# Editing a minibinder against a Caldivirga GIY-YIG nuclease

The target is a GIY-YIG nuclease family protein from an unclassified Caldivirga. Its binding site combines glycine-rich loops, where the backbone lies exposed, with a tryptophan and a cluster of positively charged arginines.

Target sequence: MCISSINELGGVGGTYILILRLKNQVRVKVGSLGLVNLPAGYYAYVGSARGGFRARVGRHLKLTLLKEGRLRWHIDYLLMEDSTIIHGIVYVKEAFIEHELAKALARGSGIEAAVLGFGSTDCGCPTHLFRISNEQDPEGLVSLVVRGMGYTANVILCSP

The starting design, a helical minibinder of 84 residues: SLLEELRRLVDEGLRAAEEHGDISKANKKFALAYDIMSNEEMKKILGKDVVELFYDAIDVIDNGTLEEIKEMFRKLKEAVDKVN

Modelled complex:
Amino acid sequence: MCISSINELGGVGGTYILILRLKNQVRVKVGSLGLVNLPAGYYAYVGSARGGFRARVGRHLKLTLLKEGRLRWHIDYLLMEDSTIIHGIVYVKEAFIEHELAKALARGSGIEAAVLGFGSTDCGCPTHLFRISNEQDPEGLVSLVVRGMGYTANVILCSP
Amino acid sequence: SLLEELRRLVDEGLRAAEEHGDISKANKKFALAYDIMSNEEMKKILGKDVVELFYDAIDVIDNGTLEEIKEMFRKLKEAVDKVN
């Protein structure tokens, strides 16, 4: 299971990409960004796990599974939506390249910025949330970007 | 004991943040402390309120300023030091 796979990483940290599936169109107020409208489909959210993947990604999984918890960051608002599923996680061990990875994704074929300013308040990036047009292999497309940057792309797929 | 190790890691994280401003070292100490806290037996020893402090701290360690990280470690230290 996805949670057990993340727990096996223990205190290992780095950079991760949540691969999200929105089963339906989502209209949600995201803190200071206001109302955003996201079509159904696949999305990538880039984040850092400076305190370890177990802690950070585990929190995302818990919030998304239970649909309850404190809403603190932009991503939390999206994960709370009933239509949002975590499809999988792509992660890079022991490298903190969130900004560089977001920029690389923005240039990737079949990957486009979903919401400007999403998750990027502190880094000056245009966005950390992207829409992925490849519905057949979204994690594969993201993994290609990671490998193109010279990093090992580790993939965990979550059960539906 | 795992409780003594947990207390040591939290204290080391606090000292890294307060004495050196070393966010990287503080983050590593938090990650190791979180791994010990995550043990099911340890959660029972710590109690719900202390466990929730660790959950709250995740966002602070990942996204907080140095001052917010210091305050988070102070709260964690106070809480784990009071556990019997």
């Amino acid at each position: 299971m996805c949670i057990s796979s993340i727990n096996e990483l223990g205190g290992v940290g780095g950079t991760y990409i949540l691969i999200l599936r929105l089963k339906n169109q989502v209209r949600v107020k995201v803190g200071s960004l206001g109302l955003v409208n996201l079509p159904a489909g696949y999305y990538a959210y880039v984040g850092s796990a400076r305190g370890g993947f177990r802690a950070r990604v585990g929190r995302h999984l818990k919030l998304t599974l239970l649909k309850e918890g404190r809403l603190r960051w932009h991503i939390d608002y999206l994960l709370m939506e009933d239509s949002t599923i975590i499809h999988g996680i792509v992660y890079v061990k022991e490298a903190f390249i969130e900004h560089e990875l977001a920029k690389a994704l923005a240039r990737g074929s079949g990957i486009e910025a979903a919401v400007l300013g999403f998750g990027s308040t502190d880094c000056g990036c245009p966005t950390h949330l992207f829409r992925i047009s490849n519905e057949q292999d979204p994690e594969g497309l993201v993994s290609l970007v990671v490998r193109g940057m010279g990093y090992t792309a580790n993939v965990i797929l979550c059960s539906p | 004991s795992l409780l003594e190790e947990l207390r040591r890691l939290v204290d080391e994280g606090l000292r890294a943040a307060e004495e050196h401003g070393d966010i990287s070292k503080a983050n590593k100490k938090f990650a190791l402390a979180y791994d010990i806290m995550s043990n099911e037996e340890m959660k029972k020893i710590l109690g719900k309120d202390v466990v929730e402090l660790f959950y709250d701290a995740i966002d602070v360690i990942d996204n907080g300023t140095l001052e917010e990280i210091k305050e988070m470690f102070r709260k964690l230290k106070e809480a784990v030091d009071k556990v019997n």

The binder meets the site with helix 2, helix 4 and the loop that follows helix 4. Each design edits the running best, which is initially the starting design. All structures and outcomes here are computed, not measured, and reflect how a structure prediction model rates each variant's interface.

## Design 1: D35->A

What happens when an aspartate on binder helix 2 is trimmed to alanine?

Result: D35->A ranks lower than the starting design. The aspartate forms a salt bridge with target R54, which alanine cannot do. The variant has no reliable predicted placement, so the lost charge pair is a likely cause, though an inferred one.

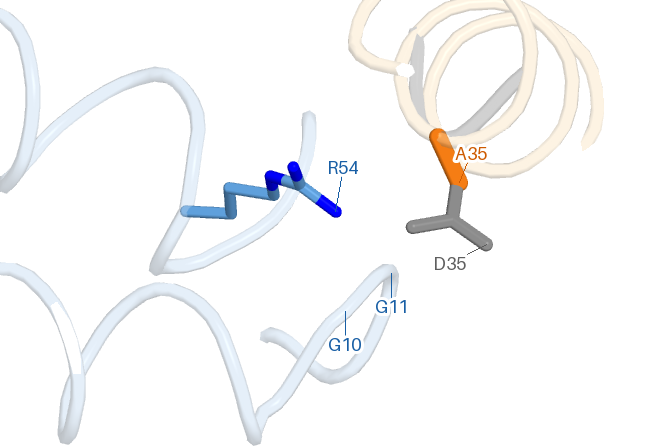
D35->A laid onto the earlier pose, with the old side chain gray, the new one orange and target G10, G11 and R54 blue. Dashes in these pictures mark polar contacts in a single prediction; the discussion ignores those that don't recur across predictions.

## Design 2: K28->N/D59->F

How do neutral residues fare in place of charges on helices 2 and 4?

Result: K28->N/D59->F is a poorer predicted binder. Binder K28 originally pairs with target E94, while binder D59 pairs with target R56, rests against R72 and hydrogen-bonds to W73. Neither replacement can form a salt bridge, but the new arrangement is uncertain and neither edit can be singled out.

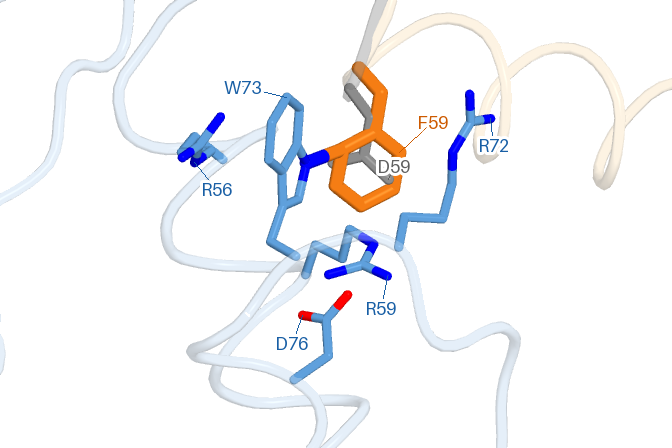
D59->F with target R56, R59, R72, W73 and D76.

## Design 3: A31->T

Does threonine suit position 31 on helix 2?

Result: A31->T is expected to hurt. The alanine's methyl group nestles against target G11 and G51, and the model cannot place the threonine variant with confidence. Glycines let a helix approach closely, perhaps leaving too little room for a branched side chain.

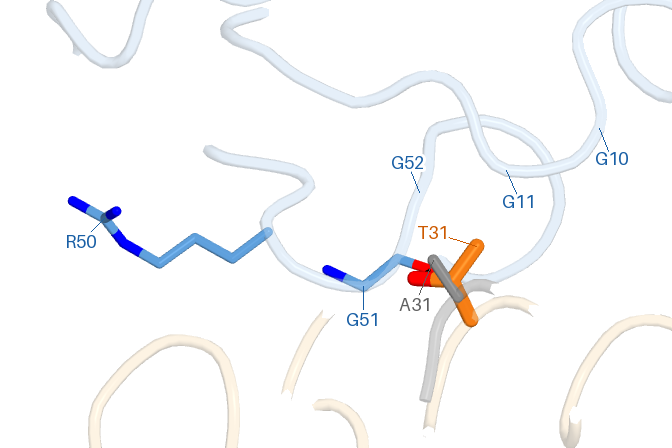
A31->T with target G10, G11, R50, G51 and G52.

## Design 4: I58->L

What if an isoleucine on helix 4 becomes its isomer, leucine?

Result: The predicted effect of I58->L is negative. Isoleucine lies against target A55, R56 and R59, whereas the leucine variant has no clear docking position. Both residues are hydrophobic and equal in size, which suggests that the position of the branch matters.

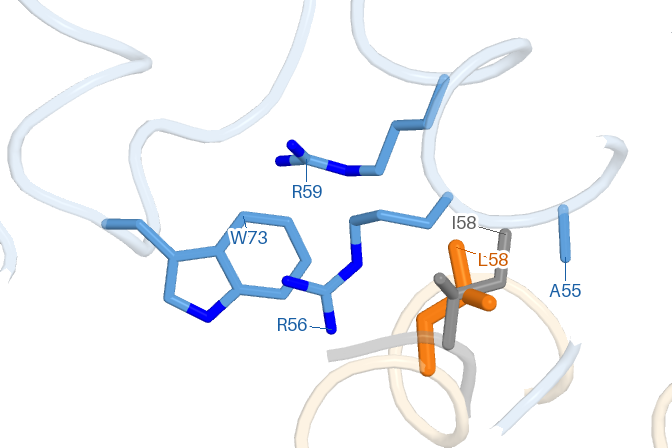
I58->L with target A55, R56, R59 and W73.

## Design 5: S38->N/D56->I

What comes of pairing an amide on helix 2 with a hydrophobic residue on helix 4?

Result: S38->N/D56->I ranks lower. Binder S38 only grazes target R54, while binder D56 makes a salt bridge with target R70. Isoleucine cannot keep that bridge, but with both edits present and no dependable structure, the cause stays open.

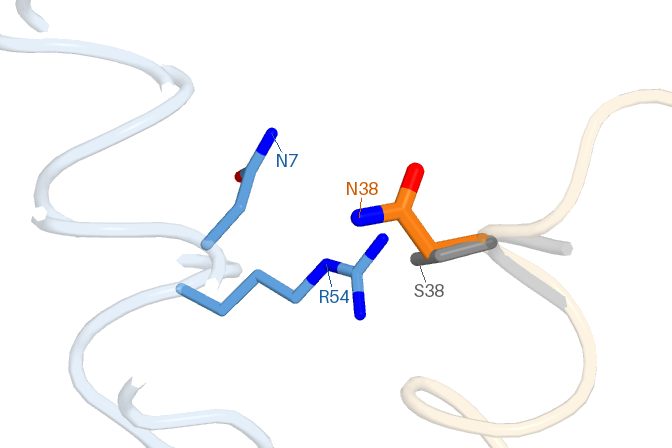
S38->N overlaid on the earlier pose, near target N7 and R54.

## Design 6: N27->H/Y34->E

How does helix 2 respond to histidine and glutamate?

Result: N27->H/Y34->E is predicted to be damaging. Binder N27 originally touches target R50, and binder Y34 covers target A55. Glutamate may be a poor substitute for a ring over that small nonpolar residue, although the new contacts are unresolved and histidine could also contribute.

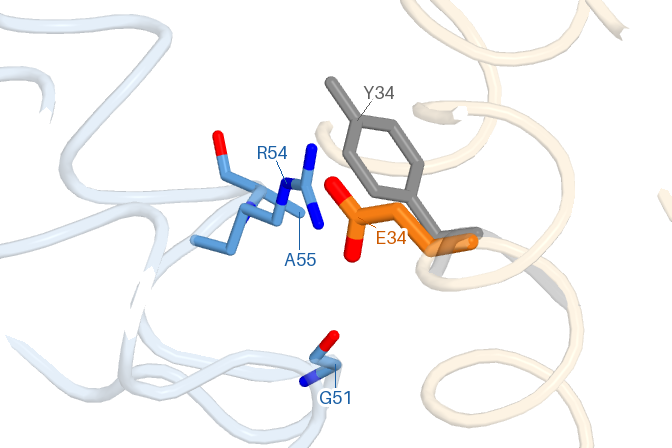
Y34->E on the earlier pose, with target G51, R54 and A55.

## Design 7: A31->N/D56->E

What do longer side chains do at binder positions 31 and 56?

Result: A31->N/D56->E is a poorer predicted binder, with no convincing bound arrangement. Glutamate retains the charge that pairs with target R70 but alters its reach. Asparagine may crowd target G11 and G51. Either edit could be responsible.

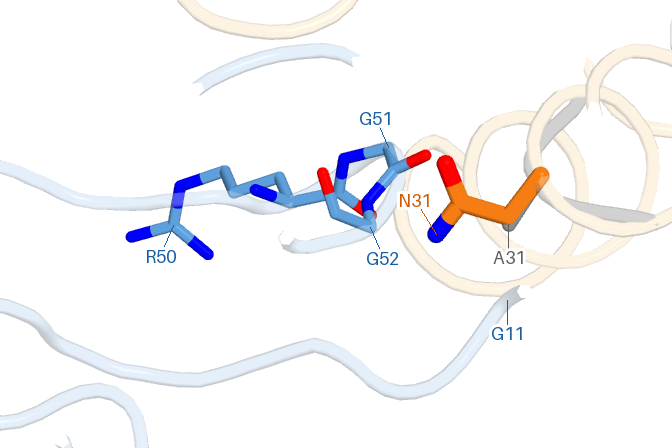
A31->N on the earlier pose, with target G11, R50, G51 and G52.

## Design 8: A31->D

Would an acid at binder position 31 complement this arginine-rich site?

Result: A31->D ranks lower, and its placement is uncertain. The alanine's direct partners are target G11 and G51, so aspartate probably brings bulk and a partly buried charge into a tight spot. A site's overall charge need not describe each patch.

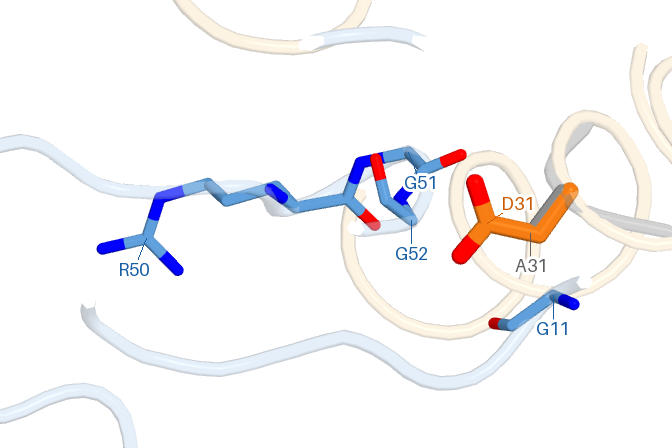
A31->D on the earlier pose, beside target G11, R50, G51 and G52.

## Design 9: I61->T/D62->N

What follows from editing the end of helix 4 and the adjoining loop?

Result: I61->T/D62->N is expected to hurt. Binder I61 only brushes target R50 and G51, but binder D62 hydrogen-bonds to their backbone and forms a salt bridge with target R56. Losing that carboxylate is a plausible cause, though the edits are not separated and the variant's contacts are unclear.

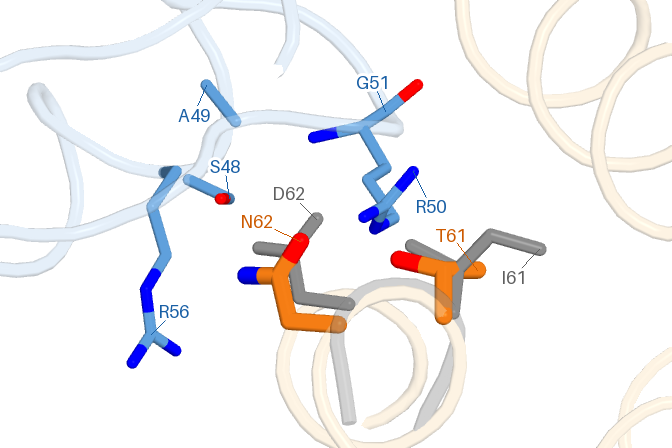
I61->T/D62->N on the earlier pose, with target S48, A49, R50, G51 and R56.

## Design 10: F30->W

How does a larger aromatic ring fare on helix 2?

Result: F30->W is predicted to be tolerated, ranking about level with the starting design, which remains the running best. Tryptophan settles against target G51, which phenylalanine only skims. Binder D35 gains packing against target R54 while binder A31 loses contact with target G11, so the changes may cancel.

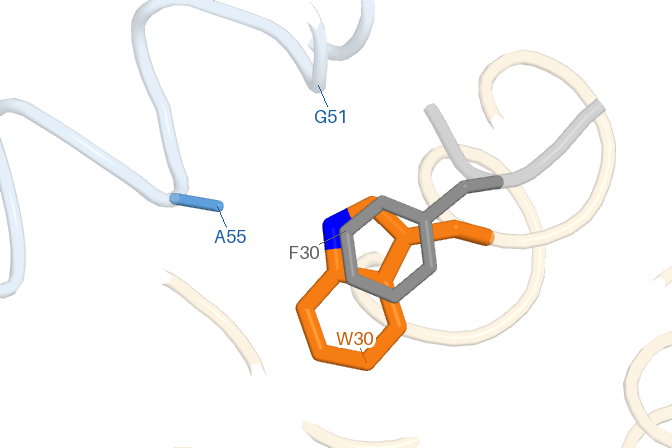
F30->W with target G51 and A55.

## Design 11: N27->Q

What does one extra methylene do for the amide at binder position 27?

Result: N27->Q ranks far higher and becomes the running best. On helix 2, both asparagine and glutamine lie against target R50. The longer side chain may fit that arginine more comfortably, but the contacts alone do not explain so large a gain.

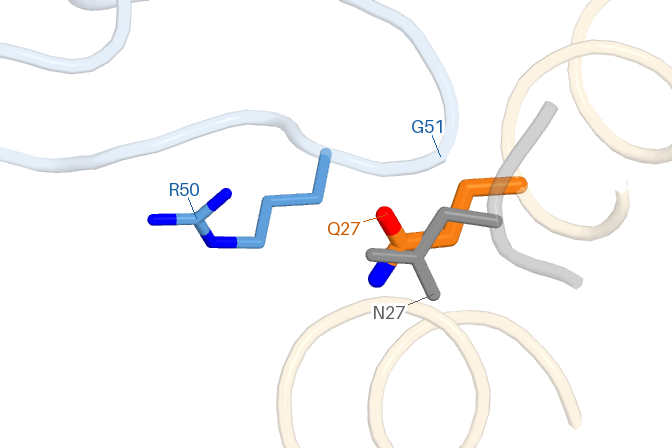
N27->Q with target R50 and G51.

## Design 12: D35->N/V80->A

With Q27 carried forward, what is the effect of an amide on helix 2 and a smaller residue on helix 5?

Result: D35->N/V80->A is a far poorer predicted binder, with no trustworthy pose. In the running best, binder D35 touches target G10, hydrogen-bonds to the G11 backbone and pairs with R54. Binder V80 has no consistent target contact, though it could matter to the fold.

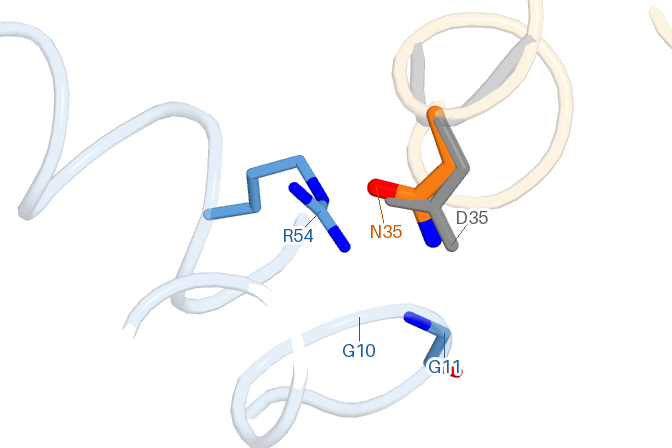
D35->N from the paired edit on the earlier pose, with target G10, G11 and R54.

## Design 13: D35->N

What does the same amide do when binder V80 is left alone?

Result: D35->N by itself ranks far lower, so V80->A is not needed for a large drop. Again the model cannot settle on a placement. Asparagine resembles aspartate in size and can still hydrogen-bond, which points to the charge facing target R54 as the important feature.

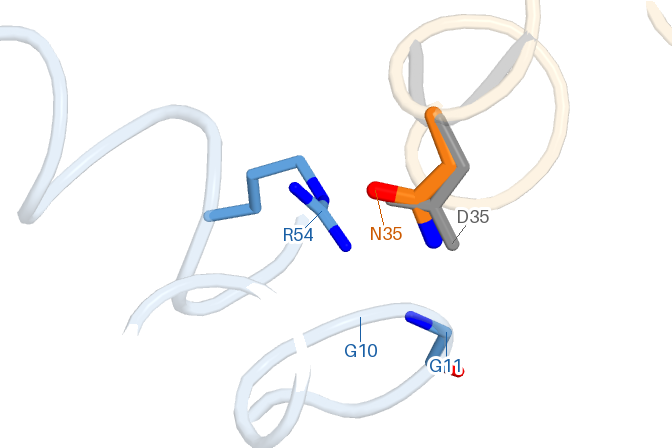
D35->N alone on the earlier pose, with target G10, G11 and R54.

## Design 14: F30->Y/I58->G

What if helix 2 gains a hydroxyl while helix 4 takes a glycine?

Result: The predicted effect of F30->Y/I58->G is strongly negative, and the binding geometry is uncertain. In the running best, binder F30 rests on target G51, and binder I58 on target A55, R56 and R59. Glycine removes that side chain and tends to loosen helices, though tyrosine's share of the loss is unknown.

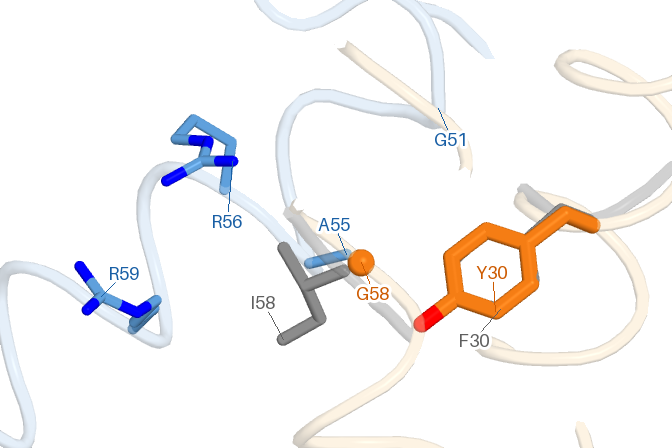
F30->Y/I58->G on the earlier pose, with target G51, A55, R56 and R59.

## Design 15: Q27->N/N63->V

How does asparagine at binder position 27 combine with valine in the loop?

Result: Q27->N/N63->V ranks far lower. The edited positions keep their respective target partners, R50 and W73. Some contacts appear elsewhere, but binder D35 loses its hydrogen bond to target G11, and binder I58 leaves target R59. Undoing the glutamine gain probably matters, although valine is never tested alone.

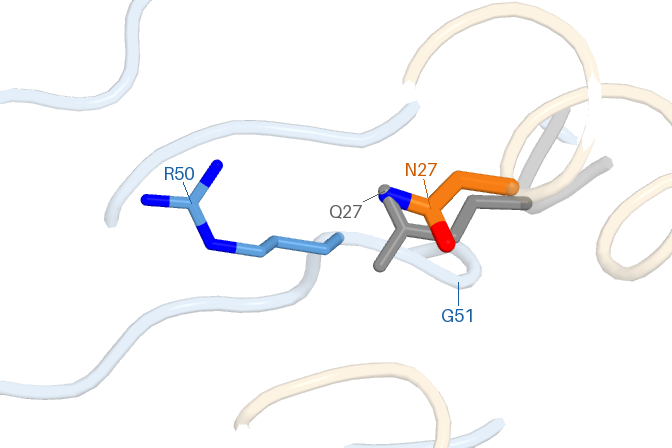
Q27->N with target R50 and G51.

## Design 16: Y55->E

Does it matter if a tyrosine on helix 4 becomes glutamate?

Result: Y55->E ranks about the same and is not carried forward. Tyrosine hardly reaches target K62, whereas glutamate forms a salt bridge with it. Binder A31 gains contact with target G51, and binder D35 loses its hydrogen bond to target G11. An added salt bridge does not guarantee a better prediction.

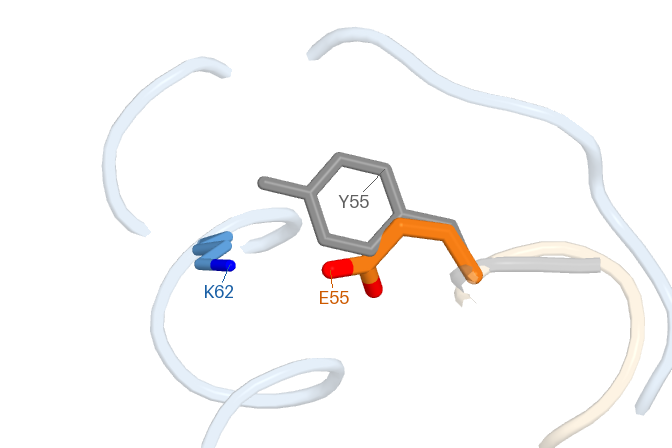
Y55->E with target K62.

## Design 17: L32->K/N63->E

What happens with a positive charge on helix 2 and a negative one in the loop?

Result: L32->K/N63->E is predicted to be advantageous, and both edits join Q27 in the running best. Binder L32 sits against target G11, which lysine only grazes. Binder N63 simply leans on target W73, while glutamate hydrogen-bonds to it and forms a salt bridge with target R56.

Among other shifts, binder D59 gives up its own bridge to target R56, and binder I61 gains contact with target G51. Glutamate's new interactions could explain the improvement, but the credit belongs to the pair.

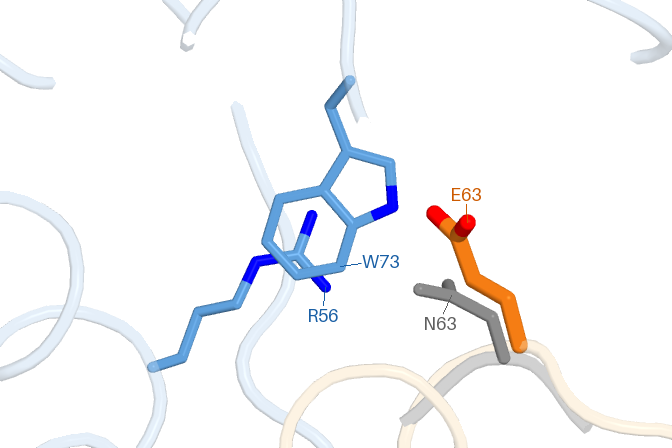
N63->E with target R56 and W73.

## Design 18: D35->I

How does a hydrophobic side chain fare at binder position 35?

Result: D35->I is a poorer predicted binder and is not kept. Isoleucine packs against target G10 and R54 but cannot reproduce aspartate's salt bridge. Binder E63 also trades its hydrogen bond to target W73 for simple packing. Nonpolar contact apparently does not make up for the missing charge.

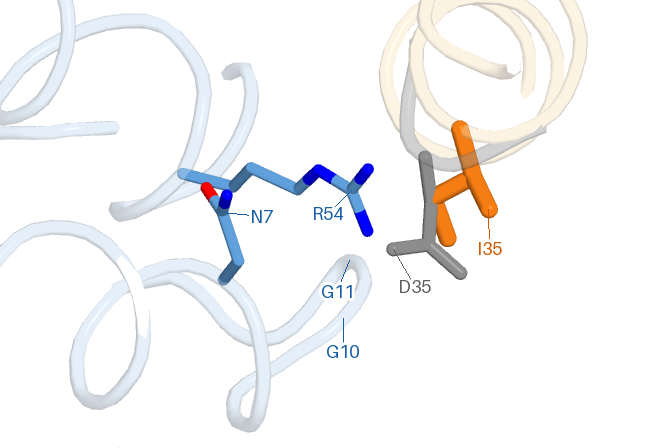
D35->I with target N7, G10, G11 and R54.

## The overall best: N27->Q/L32->K/N63->E

Design 17 is the overall best. It ranks far higher than the starting design, and its interface is predicted with confidence.

Its sequence: SLLEELRRLVDEGLRAAEEHGDISKAQKKFAKAYDIMSNEEMKKILGKDVVELFYDAIDVIDEGTLEEIKEMFRKLKEAVDKVN

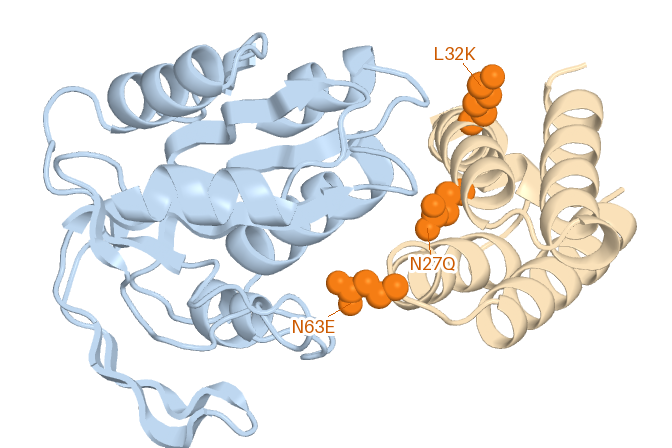
The whole final complex, with the target pale blue, the binder pale orange and the side chains of N27->Q/L32->K/N63->E as orange spheres.

## What this target wants from a binder

On binder helix 2, the predictions favor glutamine at 27 against target R50, a small alanine at 31 against target G11 and G51, and aspartate at 35 opposite target R54. Binder position 30 accepts phenylalanine or tryptophan, and the best design retains Y34 over target R54 and A55.

On helix 4 and its loop, they favor isoleucine at 58 amid acids that meet the target's arginines: binder D56 with target R70, binder D59 with target R59, and binder D62 and E63 with target R56. Support for these acids comes from modelled contacts and paired edits, with E63 favored alongside K32, so their individual value is less certain.

The predictions argue against neutralizing binder D35, enlarging A31 or reshaping I58. Even conservative swaps deserve care, since one methylene or one charge can move the predicted binding a long way.